Engineer: The target is the RBD domain of mouse serine/threonine-protein kinase A-Raf: GTVKVYLPNKQRTVVTVREGMSVYDSLDKALKVRGLNQDCCVVYRLIKGRKTVTAWDTAIAPLDGEELIVEVL

The starting nanobody, numbered sequentially like the target, is: QWQLVESGGGLVQAGGSLRLSCTASGFTLSTYLNGWYRQTAGNEREWVAFITRKGYTIYADSVKGRFTISRDNAKNTVYLQMNSLKPEDTAVYYCATLGGRGRGYGGNGTYWGQGTPVTVSS

The two are predicted to dock like this:
């Protein structure tokens, strides 16, 4: 499965769901490539048009098929 | 053992103010993402406001400009100052800590307090 991720500056990526990995583990490289770190960002789950604050250490596998939004603080 | 204890809820007239407090014991609050959720009868908990480890604040659109989150590290306490309250703000308010080893509603890494009820009368 996959999770669609909306990143700053209208960028998007898709991450593969893997057991034993967190949201942090799944997005770390995508953030680093863009000069971002997780301490300066917040991640939300997008559920039916609503954003919900989510911890970076949340497991990625239960989020299969969902969308995440990353915003710079 | 980790605990989050909320206080400050109650009955208030529309347009009024309340200040909620959440004191942590057993761990250092500022090493995690801290904040507040609220829940009305028959609905899922919704996030309200969060403060990051570095002190940045974020707010749900429905409360921006009316609510202010803050943290006092010396007291190991996070606050929610709620101004210009509306009947729609009536809910049970829960303190939450995300990114820690605690367990609770919302899955991995979320730890919850027991909640403090807030009622806003018209």
């Amino acid at each position: 499965g996959t999770v669609k991720v909306y990143l700053p500056n209208k960028q998007r990526t898709v991450v593969t769901v893997r057991e034993g990995m967190s949201v942090y583990d799944s997005l770390d490289k995508a953030l680093k490539v863009r000069g971002l770190n997780q301490d300066c960002c917040v991640v939300y789950r997008l559920i039916k048009g609503r954003k919900t604050v989510t911890a970076w250490d949340t497991a990625i596998a239960p989020l299969d098929g969902e969308e995440l939004i990353v915003e710079v603080l | 053992q980790w605990q989050l204890v909320e206080s400050g809820g109650g009955l208030v007239q529309a347009g009024g103010s309340l200040r909620l407090s959440c004191t942590a014991s057993g761990f250092t609050l500022s090493t995690y993402l801290n904040g507040w959720y609220r829940q009305t009868a028959g609905n899922e908990r919704e996030w309200v406001a969060f403060i990051t480890r570095k002190g940045y604040t974020i707010y749900a659109d429905s409360v921006k400009g009316r609510f202010t989150i803050s943290r006092d590290n010396a007291k190991n306490t996070v606050y929610l100052q709620m101004n210009s309250l509306k009947p729609e703000d009536t809910a049970v308010y829960y303190c939450a800590t995300l990114g820690g080893r605690g367990r609770g509603y919302g899955g991995n890494g979320t730890y919850w307090g027991q909640g403090t009820p807030v009622t806003v009368s018209s």

Analyst: Every structure and outcome here is a computed prediction, with nothing measured in a lab.

Engineer: What do the binder replacements Asn34Thr in CDR1, Lys54Arg in CDR2 and Gly100Gln in CDR3 do?

Analyst: The modelled interaction gets stronger, making this mutant the incumbent, the design we build on. Gly100 only grazes target Asp57, while the longer glutamine also brushes Gln38, Asp39 and Trp56. Binder position 54 loosens against target Asp39, and position 34 has no steady contact either way. These light contacts single out no cause.

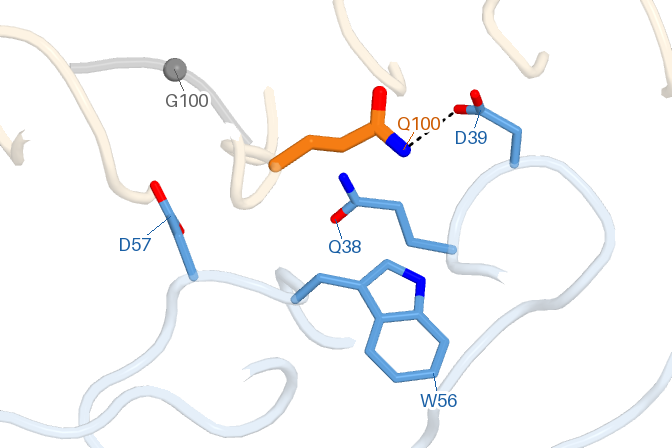
Gly100Gln near target Gln38, Asp39, Trp56 and Asp57, with the overlaid old side chain gray, the new one orange and target residues blue. Only one of the repeated predictions is pictured each time, with dashes for its possible hydrogen bonds; the text follows the consensus of the predictions, so the two can differ.

Engineer: And Gln100Glu with Arg101Tyr, both in CDR3?

Analyst: They weaken the modelled interaction, so the incumbent stays. Arg101 rests against target Tyr24, forms a salt bridge with Asp25 and makes a backbone hydrogen bond to Gln38. Tyrosine merely grazes target Asp57, Glu100 loses touch with Asp39, and the pose shifts. Removing a positive charge and adding a negative one probably suits this acidic surface poorly.

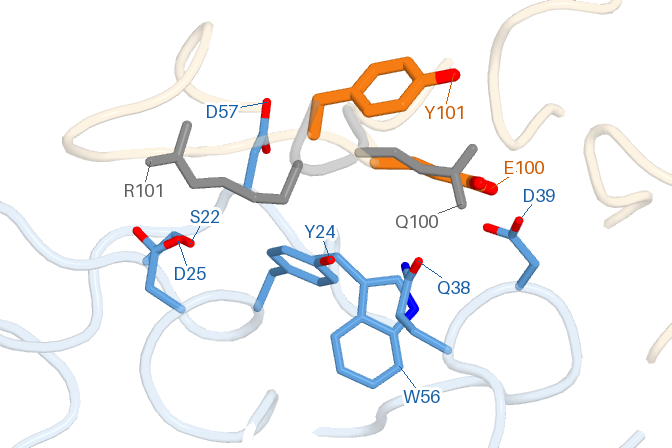
Arg101Tyr and Gln100Glu with target Tyr24, Asp25, Gln38, Asp39 and Asp57.

Engineer: What about Arg54Lys and Ile58Val in CDR2?

Analyst: The modelled interaction probably gets weaker, and neither is kept. Lys54 sits closer against target Asp39, but the smaller valine trades isoleucine's contact with target Val42 for Leu73. Binder Glu46 also loses its salt bridge to target Arg50, which new backbone bonds to target Asp57 may not offset.

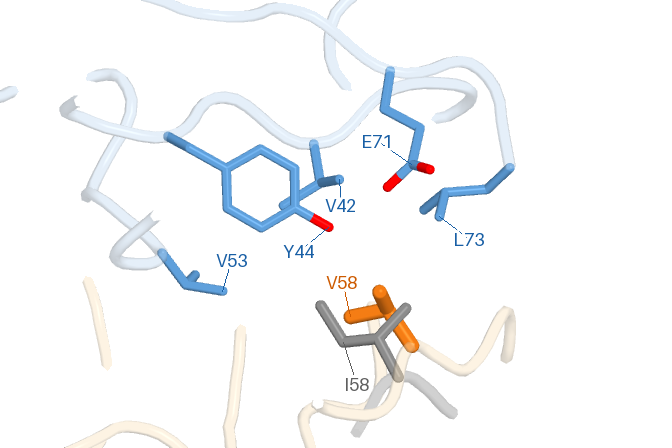
Ile58Val among target Val42, Tyr44, Val53 and Leu73.

Engineer: How do Leu98Arg and Tyr105Thr in CDR3 fare?

Analyst: The modelled interaction is far weaker, and both are dropped. In the incumbent, Leu98 lies against target Val53 and Ala55, while Tyr105 skims Asp57. The mutant cannot be placed reliably, so its contacts are unknown. A long, charged side chain on that nonpolar patch is a plausible cause.

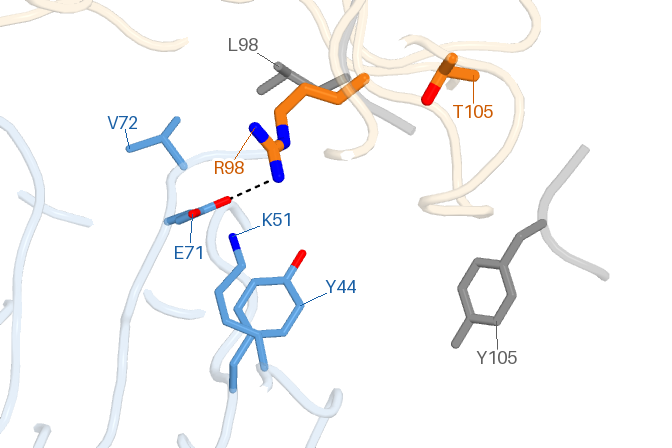
Leu98Arg and Tyr105Thr, old binder overlaid, with target Tyr44, Lys51, Glu71 and Val72.

Engineer: What comes of Thr31Asp in CDR1, with Asn108Asp and Thr110Ile in CDR3?

Analyst: Probably a weaker modelled interaction, so the incumbent holds. Binder positions 31 and 110 lack steady contacts before and after. Asp108 gains a backbone hydrogen bond to target Thr58, and other contacts appear as the pose shifts. Those gains don't explain a decline, though two added negative charges may be unwelcome near the target's aspartates.

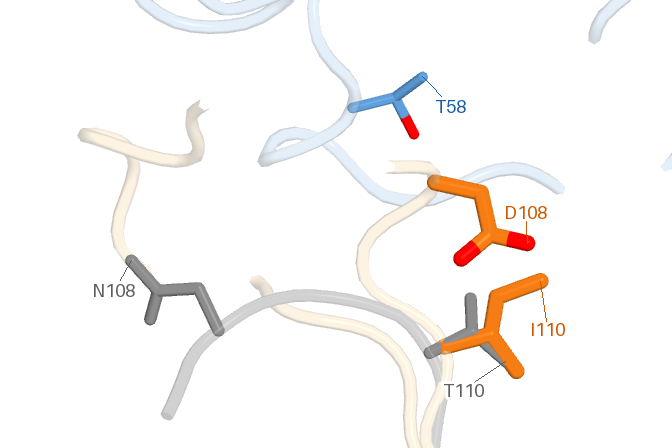
Asn108Asp and Thr110Ile, old binder overlaid, with target Thr58.

Engineer: And Tyr105His, Asn108His and Gly109Glu, all in CDR3?

Analyst: The modelled interaction weakens, and none carries forward. His105 swaps a faint contact with target Asp57 for packing and hydrogen bonding at Gly20. His108 gains a backbone bond to target Asp57, and position 109 still has no steady partner. Binder Glu46 loses its bridge to target Arg50, but the contacts give no clear explanation.

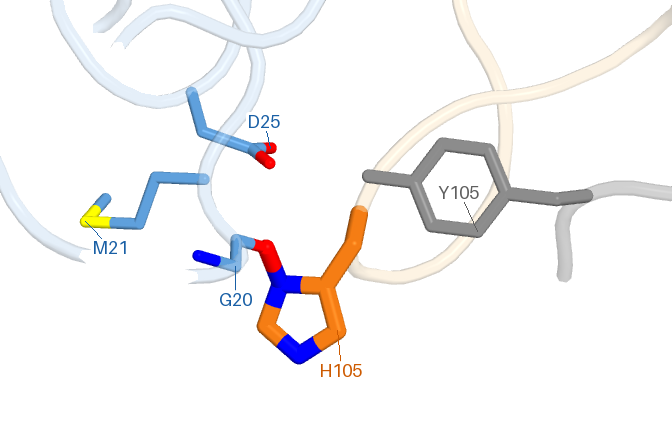
Tyr105His, old binder overlaid, with target Gly20, Met21 and Asp25.

Engineer: What happens with Leu33Met in CDR1 and Thr52Asn in CDR2?

Analyst: The modelled interaction gets far stronger, and this mutant becomes the incumbent. Leu33 hardly reaches target Val53, whereas flexible methionine settles against Val42. Asn52 firms up threonine's faint contact with target Leu73 and hydrogen-bonds to the Asp39 backbone. Binder Gly99 gains a backbone bond to target Asp57, although Leu98 leaves target Val53. Better nonpolar packing may contribute, but neither replacement is tested alone.

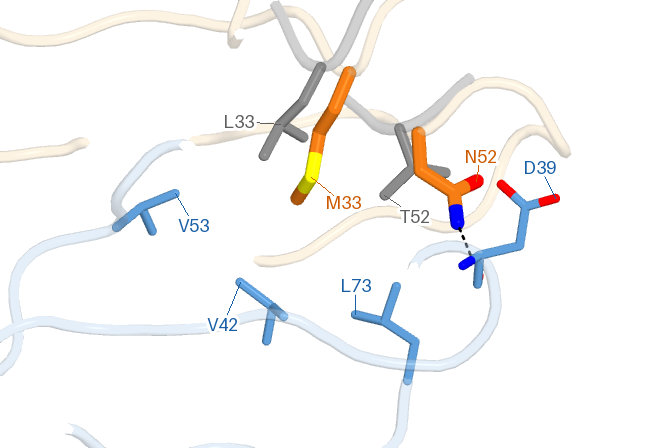
Thr52Asn and Leu33Met with target Asp39, Val42, Val53 and Leu73.

Engineer: How about Gly104Pro, Tyr105Phe and Thr110Ile in CDR3?

Analyst: Together they strengthen the modelled interaction, and all join the incumbent. Pro104 rests on target Asp57, where glycine had no steady contact. Position 105 gives up packing against target Gln38 and Asp39 for a backbone bond to Asp57, while position 110 keeps only a light touch on Ala55. Binder Arg101 switches its salt bridge from target Asp25 to Asp28. Proline may stiffen the loop in a useful shape.

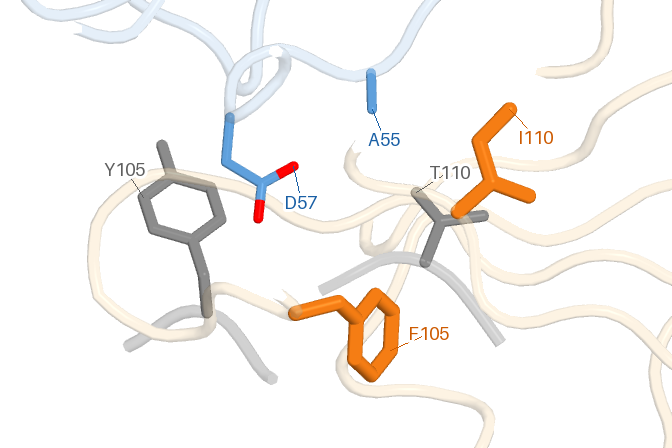
Tyr105Phe and Thr110Ile, old binder overlaid, with target Ala55 and Asp57.

Engineer: What do Arg54Lys, Ile58Leu and Gln100Lys give?

Analyst: A weaker modelled interaction, so they are set aside. Lys100 stays against target Gln38 and adds a salt bridge to Asp39, but binder position 54 loses its own contact with that aspartate. Leu58 only skims target Val42 and its neighbors, suggesting that isoleucine's branching fits better. An extra salt bridge doesn't guarantee a net gain.

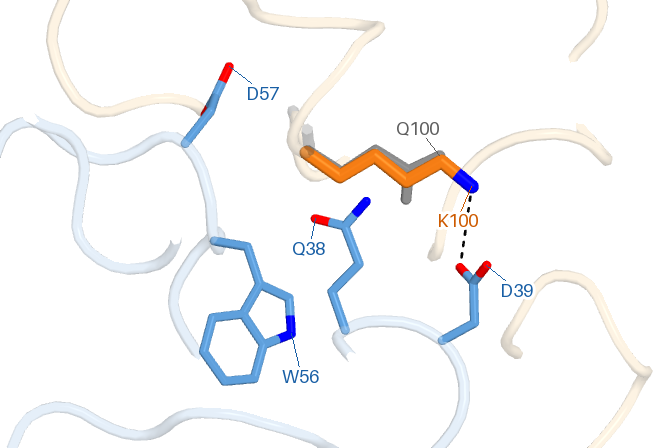
Gln100Lys with target Gln38, Asp39, Trp56 and Asp57.

Engineer: And Arg53Lys in CDR2, with Gly99Lys and Gln100Ser in CDR3?

Analyst: The modelled interaction becomes far weaker, leaving the incumbent in place. Lys53 preserves the salt bridge to target Asp39. Gly99 bonds backbone to backbone with target Trp56 and Asp57, whereas lysine keeps only the Asp57 bond and packs there. The short Ser100 hardly reaches target Gln38. Glycine may allow a close backbone approach that a side chain disturbs.

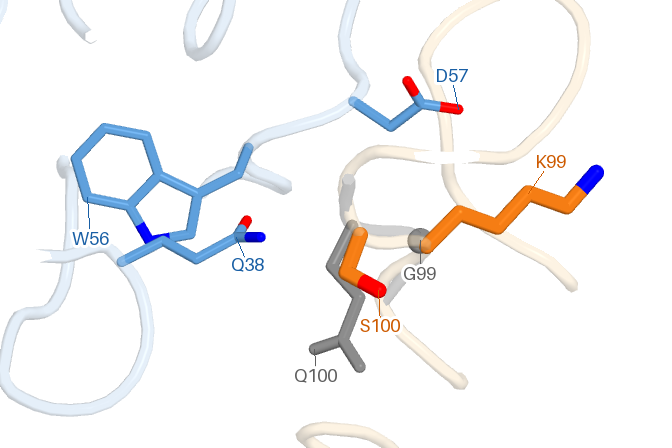
Gly99Lys and Gln100Ser with target Gln38, Trp56 and Asp57.

Engineer: What about Gly99Asn, Arg101Met and Arg103His in CDR3?

Analyst: This mutant's modelled interaction is also far weaker, and it is discarded. Asn99 has a hydrogen bond to target Asp57 in place of glycine's paired backbone bonds. Met101 lies against target Tyr24 and Asp25 but, being uncharged, cannot bridge to Asp28. Position 103 loses a faint contact with target Asp57. Both backbone fit and charge may be involved.

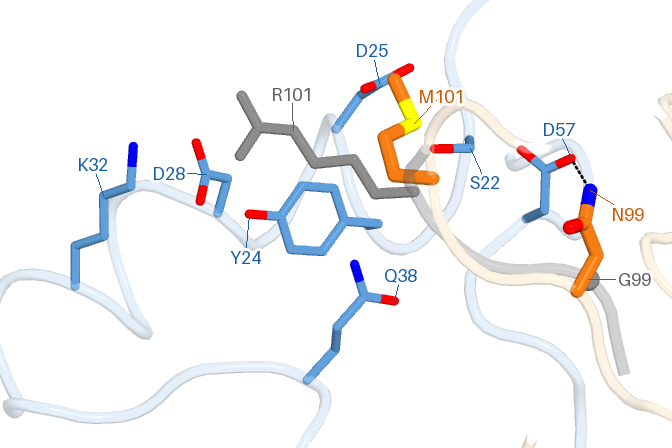
Arg101Met and Gly99Asn with target Tyr24, Asp25, Asp28, Gln38 and Asp57.

Engineer: How does Arg54Ser with Leu98Arg turn out?

Analyst: It leaves the modelled interaction far weaker, and the incumbent stands. Arg54 and Leu98 lie against target Asp39 and Ala55 respectively, but the mutant has no dependable pose to compare. Both mutants containing Leu98Arg end this way, which implicates it without isolating it.

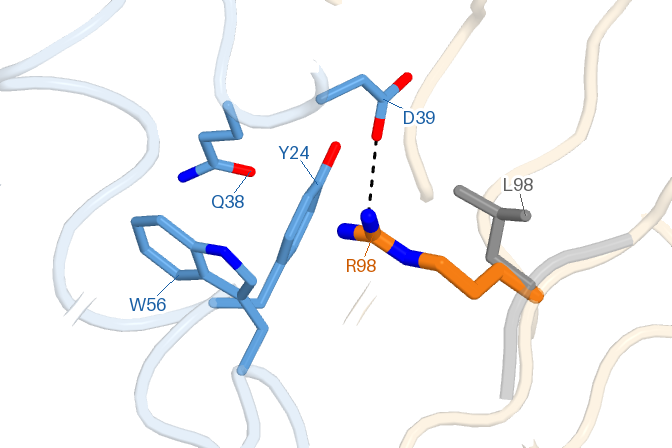
Leu98Arg, old binder overlaid, with target Tyr24, Gln38, Asp39 and Trp56.

Engineer: And Asn52Glu with Tyr56Ile in CDR2?

Analyst: The modelled interaction is about unchanged, and the incumbent is retained. Both positions still pack against target Leu73, though position 52 loses its bond to the Asp39 backbone. Binder Ile58, Gln100 and Arg101 also lose contacts with target Val42, Gln38 and Asp28 respectively. Covering Leu73 may be what counts here, but why the losses cost so little is unclear.

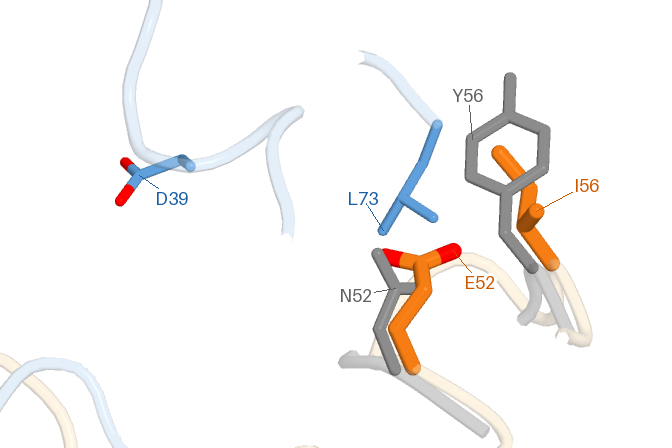
Asn52Glu and Tyr56Ile with target Asp39 and Leu73.

Engineer: What follows from Thr31Asp, Pro104Asp and Asn108Ser?

Analyst: The modelled interaction gets weaker, so none is adopted. Asp104 loses proline's contact with target Asp57, possibly through charge repulsion or a looser loop. Ser108 only brushes target Thr58, where the incumbent's asparagine makes a backbone bond, and position 31 still has no steady contact. CDR2 also loses contacts with target Asp39, Val42 and Leu73.

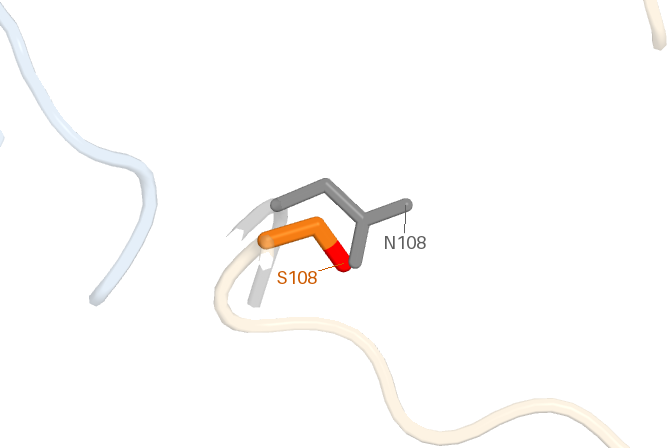
Asn108Ser, with no target residue near enough to be drawn.

Engineer: How do Gln100Leu and Phe105Tyr compare?

Analyst: The modelled interaction holds about level, so the incumbent remains. Leucine rests against target Gln38 as glutamine does, suggesting that the amide is dispensable. Tyr105 grazes target Asp57 without phenylalanine's backbone bond. Binder Gly106 and Asn108 lose backbone bonds too, while Arg101 moves its salt bridge back to target Asp25.

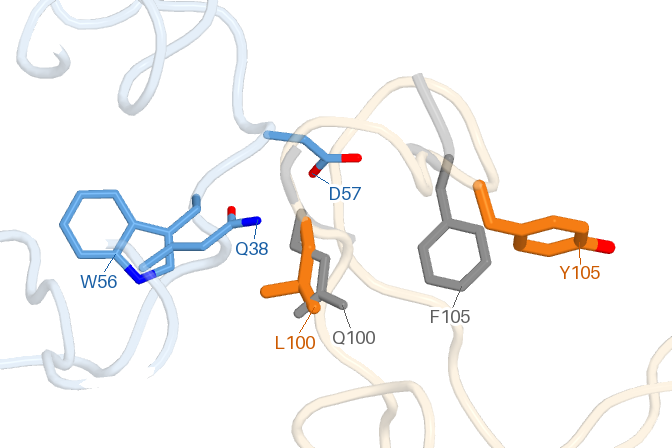
Gln100Leu and Phe105Tyr with target Gln38, Trp56 and Asp57.

Engineer: Which design comes out best overall?

Analyst: The incumbent carrying Leu33Met, Asn34Thr, Thr52Asn, Lys54Arg, Gly100Gln, Gly104Pro, Tyr105Phe and Thr110Ile. Its modelled interaction is far stronger than the starting design's, and its interface is confidently predicted. Its sequence is: QWQLVESGGGLVQAGGSLRLSCTASGFTLSTYMTGWYRQTAGNEREWVAFINRRGYTIYADSVKGRFTISRDNAKNTVYLQMNSLKPEDTAVYYCATLGQRGRPFGGNGIYWGQGTPVTVSS

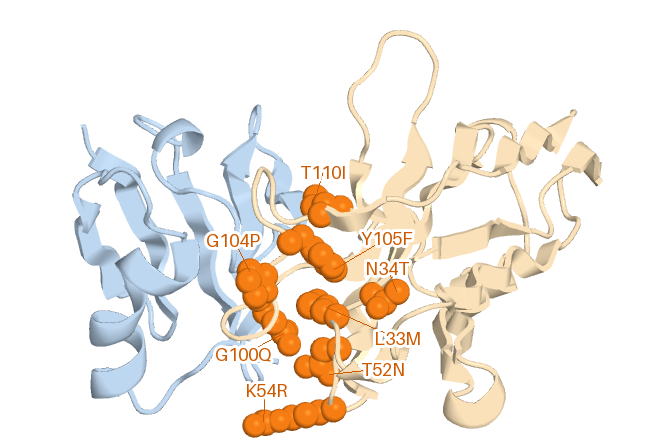
The whole final complex, with the target pale blue, the binder pale orange and side chains that differ from the start as orange spheres.

Engineer: So what does this target want from a binder?

Analyst: The predictions favor nonpolar cover over its strands and nearby loops: binder Trp47 and Phe50 on target Val53, Met33 and Ile58 on Val42, Tyr56 on Leu73, and Leu98 on Ala55. Around that they favor complementary charges, with binder Glu46 facing target Arg50, Arg53 facing Asp39, and Arg101 facing Asp25 or Asp28. In CDR3 they favor glycine at 99 and proline at 104, in a loop whose backbone bonds to target Trp56, Asp57 and Thr58.

Binder positions 52, 56, 100 and 105 appear to allow some variation. The predictions argue against arginine at 98, lysine or asparagine at 99, losing the charge at 101, valine or leucine at 58, and extra acidic residues in CDR3. Since every mutant combines replacements, each of these preferences remains an inference.